Engineer: The target is the bacterial osmotically inducible protein OsmC.

Target sequence: MRVTLNRVNTKVHFRAENEDGNTMDIDGSPAIGGENRGFRPMQALLASLAGCSVMDLVSIIEKQRMTLKDIQIQVDGQRADSTPSVFTAIHLHYILRGQLIPEKVERAVELAVKKYCSVGAMLEHSVTITYDYEIKED

Starting binder: GIEFRTPREVAAMPDEALKAHYKEALRENAALPKSDPAYYPLIRLAFVAQRELQRRGVPYNKDYY

In silico complex, binder last:
């Protein structure tokens, strides 16, 4: 697996490209000479964790004959008051709509985050990962 | 030790007191093992404070990158 980052301005705006030609913009805040034209690296990490977990969650839900009509994930990261300012805790809040059984959803989220998520497995030694969910009416 | 506050009490704190409360929660949590009964409550307290600071638009960390 390879990704390539190219600087697209004279500052710190980079565009990452994967082997399929998909792109992601990365930038910093104005406080460090960025222009807010992309995800901060630490935001991209949060998105990566949530994205990794949701792929497994969708698969588990489908295997259990539930119908997932919509899903949103709110991800919050808590950073150490030190340098480097690493994540010490991350919380994943799943918001689901569909024909869903609460007990099955609870188990599916647990499996997705704690068992199957590769990003979560890489982070768990240094970051406390917590999660919850809610099922909203259609 | 830090005083655990409800979300309503956090919402009533002035900006500078709330920033100090947030930093204290982080500091106390970093000093605890995961087995301590305050470990997870301190994480939640810091998230509550962080969410309120974000809602107010008050800078609370160096989230520049």
């Amino acid at each position: 697996m390879r990704v390539t980052l190219n600087r697209v301005n004279t500052k710190v705006h980079f565009r990452a490209e994967n082997e399929d030609g998909n792109t992601m913009d990365i930038d910093g805040s104005p406080a460090i000479g960025g222009e807010n034209r992309g995800f901060r690296p630490m935001q991209a990490l949060l998105a990566s964790l949530a994205g990794c977990s949701v792929m497994d969650l969708v698969s588990i839900i489908e295997k259990q004959r539930m119908t997932l009509k919509d899903i949103q994930i709110q991800v919050d990261g808590q950073r150490a008051d030190s340098t480097p300012s690493v994540f010490t805790a991350i919380h994943l809040h799943y918001i689901l709509r569909g024909q869903l059984i609460p007990e099955k959803v609870e188990r599916a989220v647990e499996l997705a985050v704690k068992k199957y998520c590769s990003v979560g497995a890489m982070l768990e030694h240094s970051v406390t990962i917590t999660y919850d969910y809610e099922i909203k009416e259609d | 030790g830090i005083e655990f506050r409800t979300p309503r009490e956090v919402a009533a704190m002035p900006d500078e007191a709330l920033k100090a409360h947030y930093k204290e929660a982080l500091r106390e949590n970093a000093a605890l093992p995961k087995s301590d009964p305050a470990y997870y409550p301190l994480i939640r307290l810091a998230f509550v404070a962080q969410r309120e600071l974000q809602r107010r638009g008050v800078p609370y960390n160096k989230d520049y990158y």

Analyst: All structures here are computer models, and the binding outcomes are predicted from them, not measured.

Engineer: What about p.Asn61Gln, p.Tyr64Asp and p.Tyr65Asp in the binder's tail? Asn61 grazes target Arg79, and the tyrosines rest against target Ala31, Ile32 and Pro41.

Analyst: They bring a predicted gain and carry forward. Gln61 lies against target Arg79, Asp64 adds a hydrogen bond to target Ser29, and Asp65 pairs backbones with target Met42. Asp65 also replaces binder Asp63 as Arg79's salt-bridge partner. Polar pairing may suit this patch better than aromatic bulk.

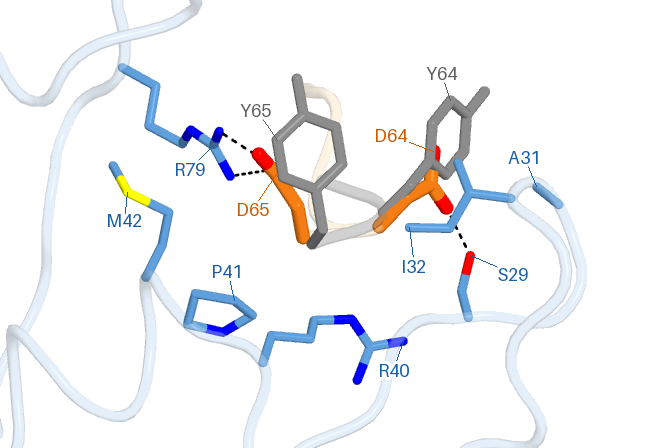
Swaps p.Tyr64Asp and p.Tyr65Asp near target Ser29, Met42 and Arg79, with old side chains gray, new ones orange and target residues blue. The close-ups each come from a single predicted structure, whose polar contacts are dashed; some don't hold up in repeat predictions, and the text doesn't count them.

Engineer: And p.Ile43Ser? Ile43 touches target Ala89 and Thr128, and its backbone hydrogen-bonds to target Gln78.

Analyst: That is a predicted loss against the best design so far. Serine only brushes Gln78, and is probably too small and polar to cover these strands.

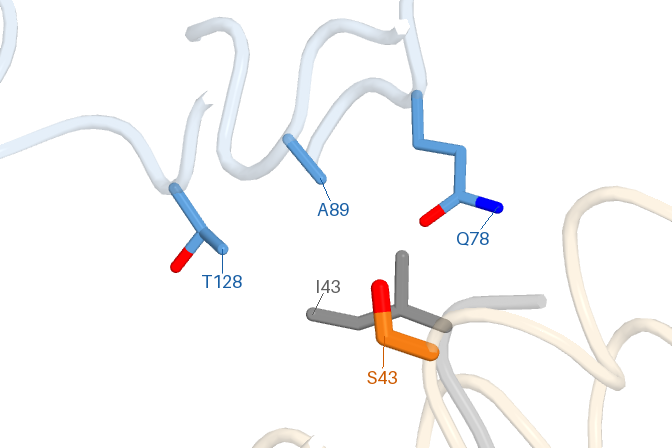
Swap p.Ile43Ser beside target Gln78, Ala89 and Thr128.

Engineer: How about p.Phe47Leu, p.Asp63Trp and p.Asp65Val? Phe47 covers target Asp76 to Gln78 and Ala89 to His91, while the aspartates engage target Arg40, Met42 and Arg79.

Analyst: This variant is predicted to be strongly deleterious. It has no reliable placement, so its contacts are unknown. Losing both the broad ring and the tail's salt bridge may be responsible.

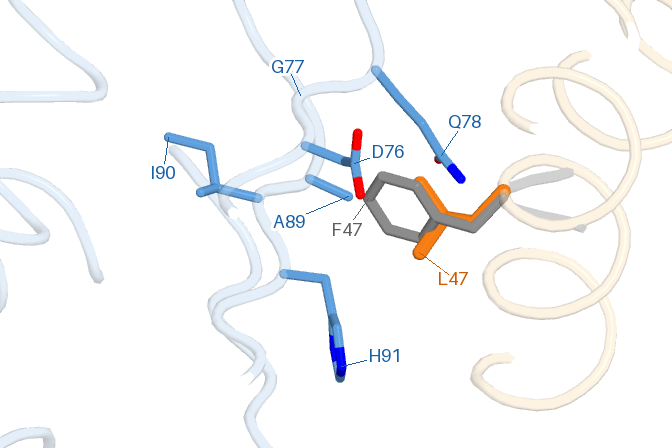
Swap p.Phe47Leu, overlaid on the earlier pose, near target Asp76, Gln78 and His91.

Engineer: What does p.Ala46Gly do? Ala46 only skims target Gln78.

Analyst: It is predicted to be beneficial and is kept. Glycine also just skims Gln78, so the contacts don't explain the result.

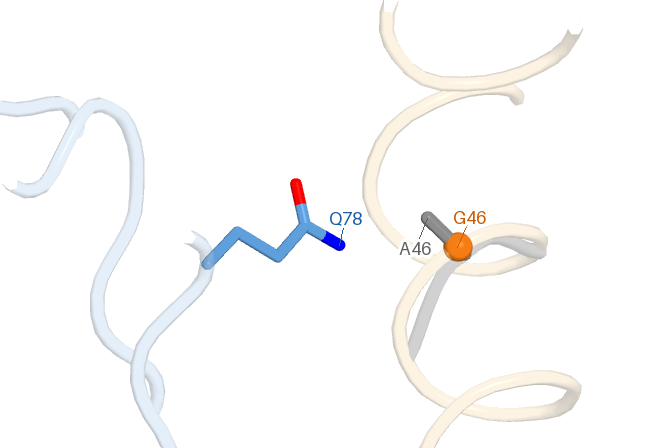
Swap p.Ala46Gly beside target Gln78.

Engineer: Consider p.Lys34Tyr, p.Phe47Val and p.Asp65Leu. Lys34 grazes target Glu124 and Thr128, Phe47 spans the target strands, and Asp65 holds target Met42 and Arg79.

Analyst: The predicted loss is large, and the binder's position becomes uncertain. Valine presumably cannot match the ring's reach, and leucine cannot form a salt bridge, though the effects are inseparable here.

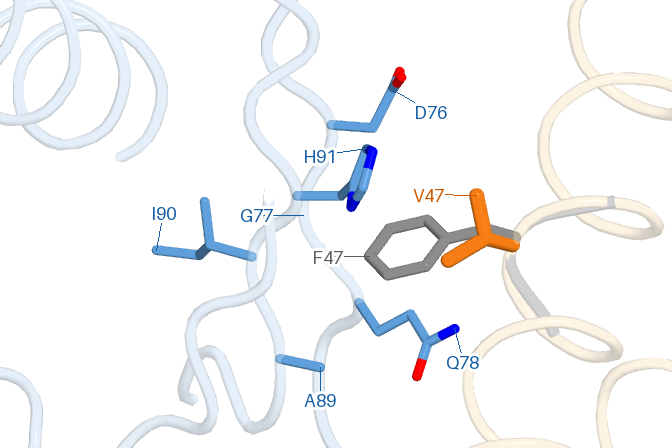
Swap p.Phe47Val, overlaid on the earlier pose, near target Gly77, Ala89 and His91.

Engineer: What of p.Phe47Trp, p.Gln50Ser and p.Asp64Tyr? Phe47 lies across the strands, Gln50 hydrogen-bonds to target Gly77's backbone, and Asp64 to target Ser29.

Analyst: Together they are predicted to be highly deleterious. No dependable binding arrangement emerges. Tryptophan may be too bulky, or the other swaps may sacrifice useful hydrogen bonds.

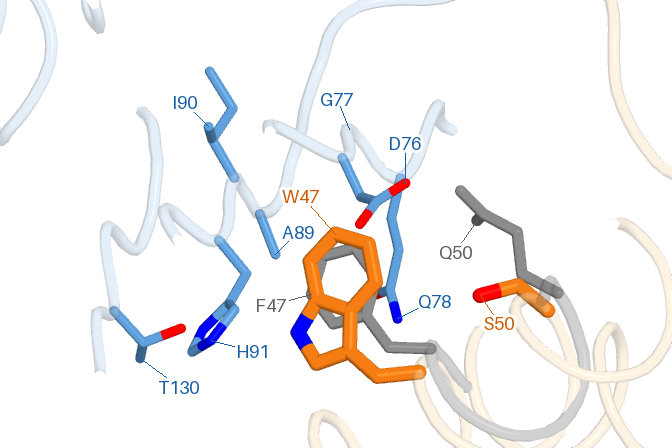
Swaps p.Phe47Trp and p.Gln50Ser near target Asp76, Gly77 and His91.

Engineer: And p.Leu26Val with p.Gln54Arg? Leu26 leans on target Gln78, and Gln54 scarcely reaches target Asp76.

Analyst: With a predicted gain, this becomes the best design so far. Val26 still meets Gln78, now joined by binder Tyr22. Arg54 takes over the Asp76 salt bridge from binder Arg51, perhaps from a better angle, and binder Gln61 and Asp63 add bonds to target Arg79.

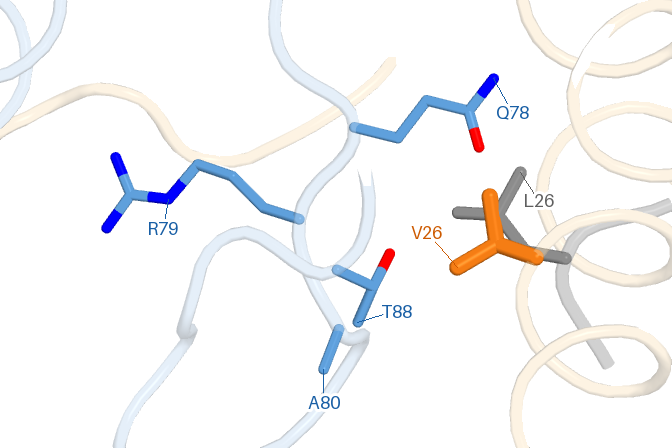
Swap p.Leu26Val near target Gln78 and Thr88.

Engineer: Take p.Val26Ile, p.Tyr40Arg, p.Arg54Lys and p.Asp63Glu. On the target, Val26 touches Gln78, Tyr40 covers Thr128 and Thr130, Arg54 pairs with Asp76, and Asp63 engages Arg40 and Arg79.

Analyst: They amount to a predicted loss. Ile26 and Lys54 keep their partners, but Glu63 drops the Arg79 salt bridge. The binder's new arginine gives up the threonine contacts and sits near target Lys114, which probably repels it.

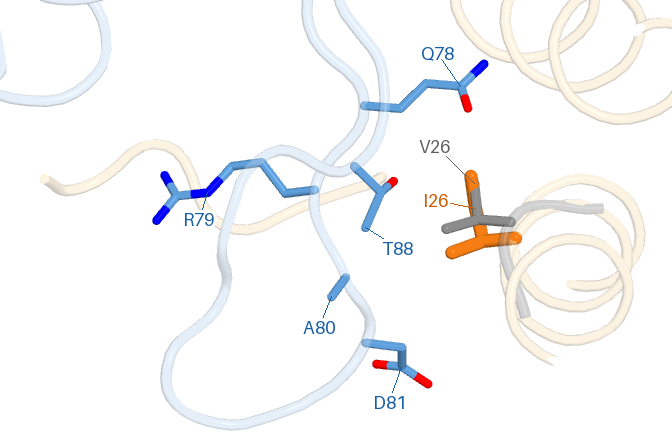
Swap p.Val26Ile near target Gln78, Asp81 and Thr88.

Engineer: What follows from p.Tyr22Arg, p.Lys23Arg and p.Arg54Gln? Tyr22 rests on target Gln78, Lys23 brushes target Asp81, and Arg54 pairs with target Asp76.

Analyst: The set is predicted to be deleterious. Both new arginines make only glancing contact, and Gln54 reduces the Asp76 salt bridge to a hydrogen bond. A new bridge from binder Arg27 to Asp81 apparently cannot compensate.

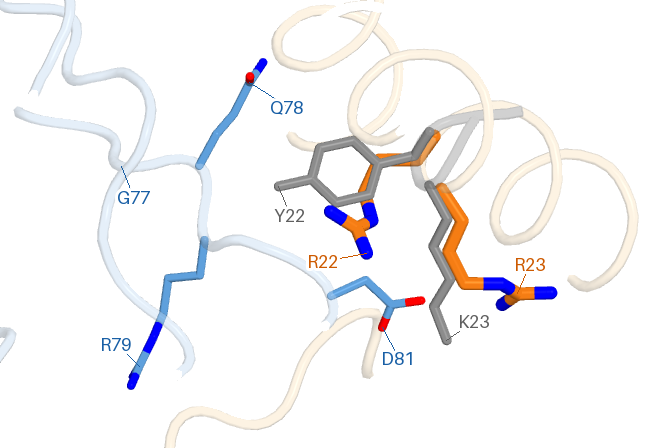
Swaps p.Tyr22Arg and p.Lys23Arg near target Gln78, Arg79 and Asp81.

Engineer: How do p.Lys34Tyr, p.Arg54Glu and p.Lys62Gly fare? Lys34 skims target Glu124 and Thr128, Arg54 bridges to target Asp76, and Lys62's backbone bonds to target Arg79.

Analyst: They give a large predicted loss. Tyr34 hardly meets Thr128, Gly62 has no lasting contact, and Glu54 puts negative charge beside Asp76. Repulsion and a looser tail are plausible causes, even though binder Arg51 regains its bridge to Asp76.

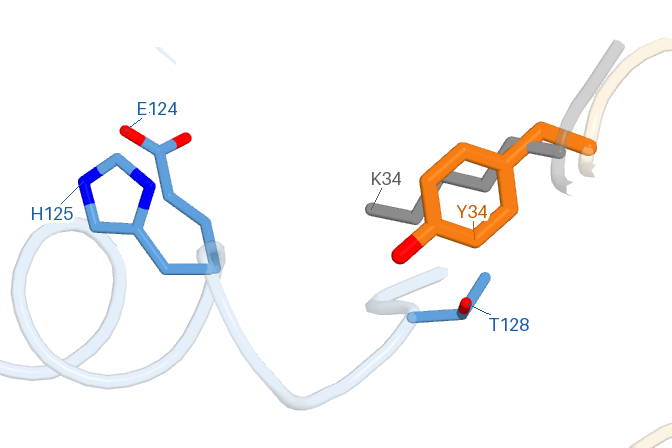
Swap p.Lys34Tyr near target Glu124, His125 and Thr128.

Engineer: What about p.Lys34Phe, p.Tyr40Leu, p.Phe47Tyr and p.Arg54Phe? Lys34 grazes the target, Tyr40 and Phe47 cover its strands, and Arg54 pairs with its Asp76.

Analyst: The outcome is a predicted loss. Neither new phenylalanine holds a contact, Leu40 merely brushes target Thr128, and Tyr47 retains only target Asp76 and His91. Thinner packing and the missing salt bridge probably both matter.

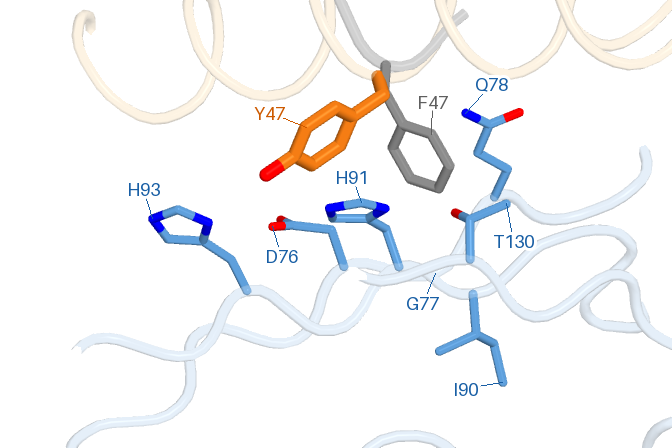
Swap p.Phe47Tyr near target Asp76, Ile90 and His91.

Engineer: And p.Gly46Ala, restoring alanine where glycine skims target Gln78?

Analyst: That is predicted to be deleterious, although alanine now sits against Gln78. The contacts offer no clear reason. Since glycine is preferred in both directions, the helix may need room here.

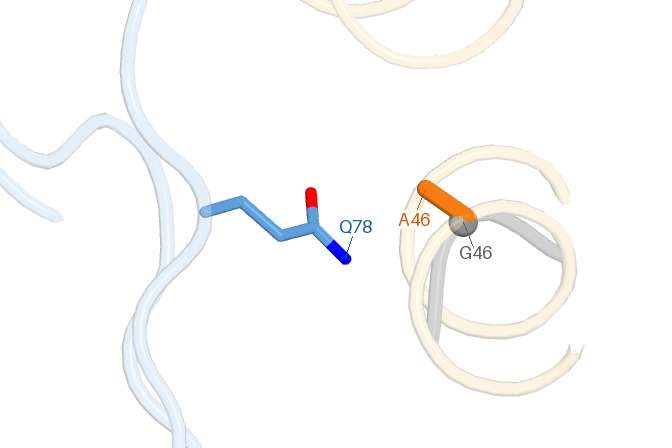
Swap p.Gly46Ala beside target Gln78.

Engineer: Consider p.Tyr22Thr, p.Ile43His and p.Asp64Trp. On the target, Tyr22 meets Gln78, Ile43 covers Ala89 and Thr128, and Asp64 engages Ser29 and Ile32.

Analyst: A large predicted loss follows, with no trustworthy placement. Histidine may fit poorly in isoleucine's spot, and tryptophan may crowd the target loop, but no single swap can be blamed.

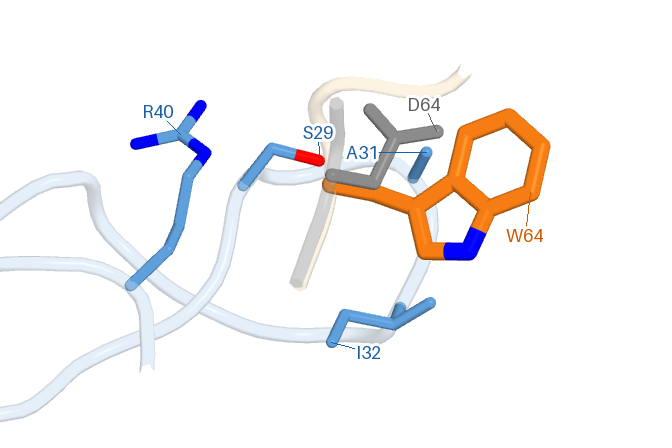
Swap p.Asp64Trp near target Ser29, Ile32 and Arg40.

Engineer: What of p.Tyr39His, p.Gln50Met and p.Asp63Glu? Tyr39 hydrogen-bonds to target Thr128 and Gln50 to target Gly77, while Asp63 engages target Arg40 and Arg79.

Analyst: They are predicted to be beneficial and carry forward. His39 preserves the Thr128 bond, Met50 trades its hydrogen bond for packing against target Asp76 and Gln78, and Glu63 keeps only the backbone bond to Arg40. Binder Lys23 gains a salt bridge to target Asp81, and binder Asn29 a hydrogen bond to Gln78. The additions seem to outweigh what is lost.

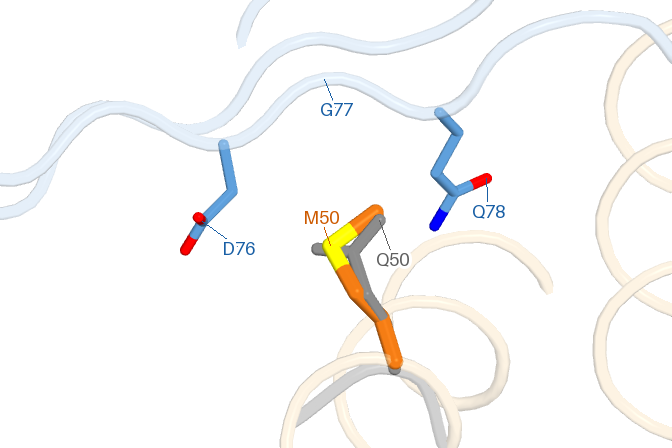
Swap p.Gln50Met near target Asp76, Gly77 and Gln78.

Engineer: How about p.Arg5Ile, p.His21Phe, p.Asn29Ser and p.Ile43Val? Arg5 and His21 lack stable target contacts. Asn29 and Ile43 bond to target Gln78, with Ile43 also touching target Ala89 and Thr128.

Analyst: This is a predicted gain, and all are kept. Ile5 and Phe21 stay off the interface, Ser29 only grazes Gln78, and Val43 keeps Gln78 and Ala89. Binder Lys34 gains a hydrogen bond to target Val127's backbone, but the contacts don't clearly explain the gain.

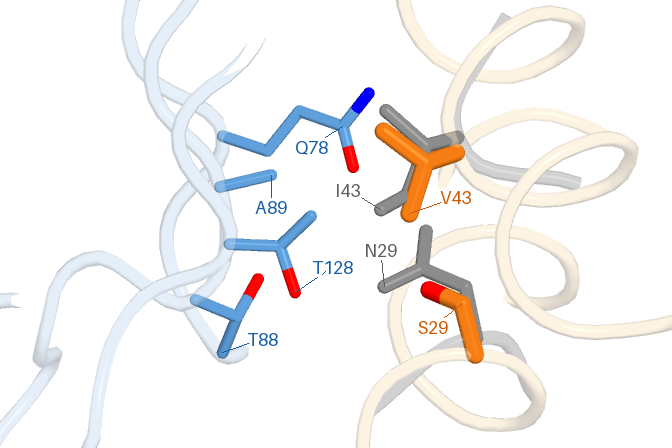
Swaps p.Ile43Val and p.Asn29Ser near target Gln78, Ala89 and Thr128.

Engineer: And p.Glu63Asp, p.Asp64Tyr and p.Asp65His? These tail residues currently hold target Ser29, Ile32, Arg40, Met42 and Arg79.

Analyst: The variant is predicted to be deleterious. Asp63 now engages Ser29 and bridges to Arg40, Tyr64 moves onto target Arg79 and Ser85, and His65 keeps the Met42 bond without the Arg79 salt bridge. Removing acids near target arginines is a likely cost.

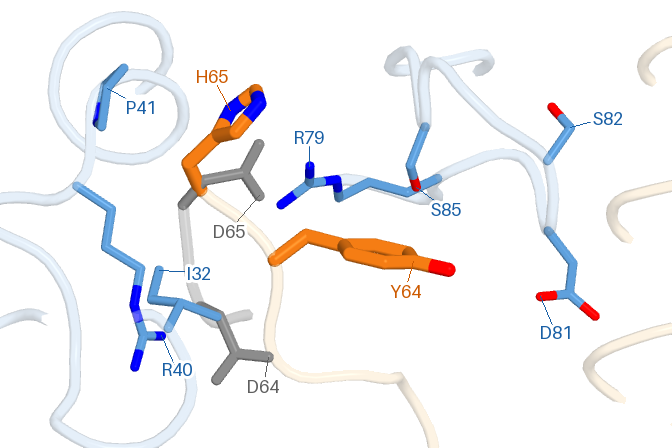
Swaps p.Asp64Tyr and p.Asp65His near target Pro41, Arg79 and Ser85.

Engineer: Which design is best overall?

Analyst: The one that added p.Arg5Ile, p.His21Phe, p.Asn29Ser and p.Ile43Val, a large predicted gain over the start, with a confidently modeled interface.

Final binder: GIEFITPREVAAMPDEALKAFYKEAVRESAALPKSDPAHYPLVRLGFVAMRELRRRGVPYQKEDD

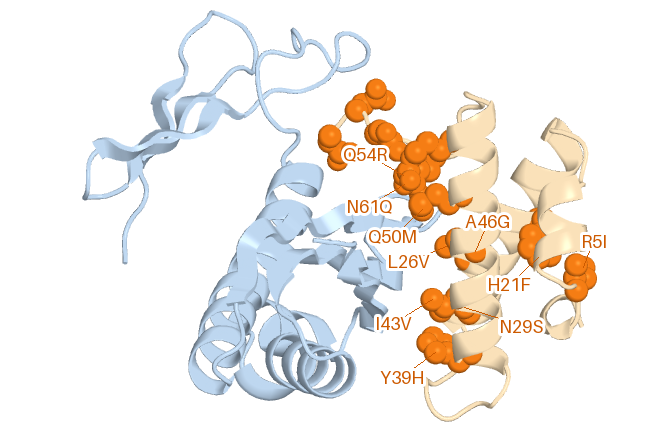
The final complex, with the target pale blue, the binder pale orange and side chains changed from the start as orange spheres.

Engineer: What does this target want from a binder?

Analyst: The predictions favor packing across the target's strands: phenylalanine at binder position 47, valine or isoleucine at 43, tyrosine at 40 and methionine at 50, with glycine at 46. Around that core, they favor complementary charges, with binder Arg54 facing target Asp76 and binder Lys23 facing target Asp81. In the tail, Asp64 suits target Ser29, and Asp65 suits target Arg79.

They disfavor serine at 43, replacing Phe47, aromatic residues at 64, and like charges beside target Asp76 or Lys114. Only positions 43 and 46 were changed alone, so the other preferences are inferred from combined swaps.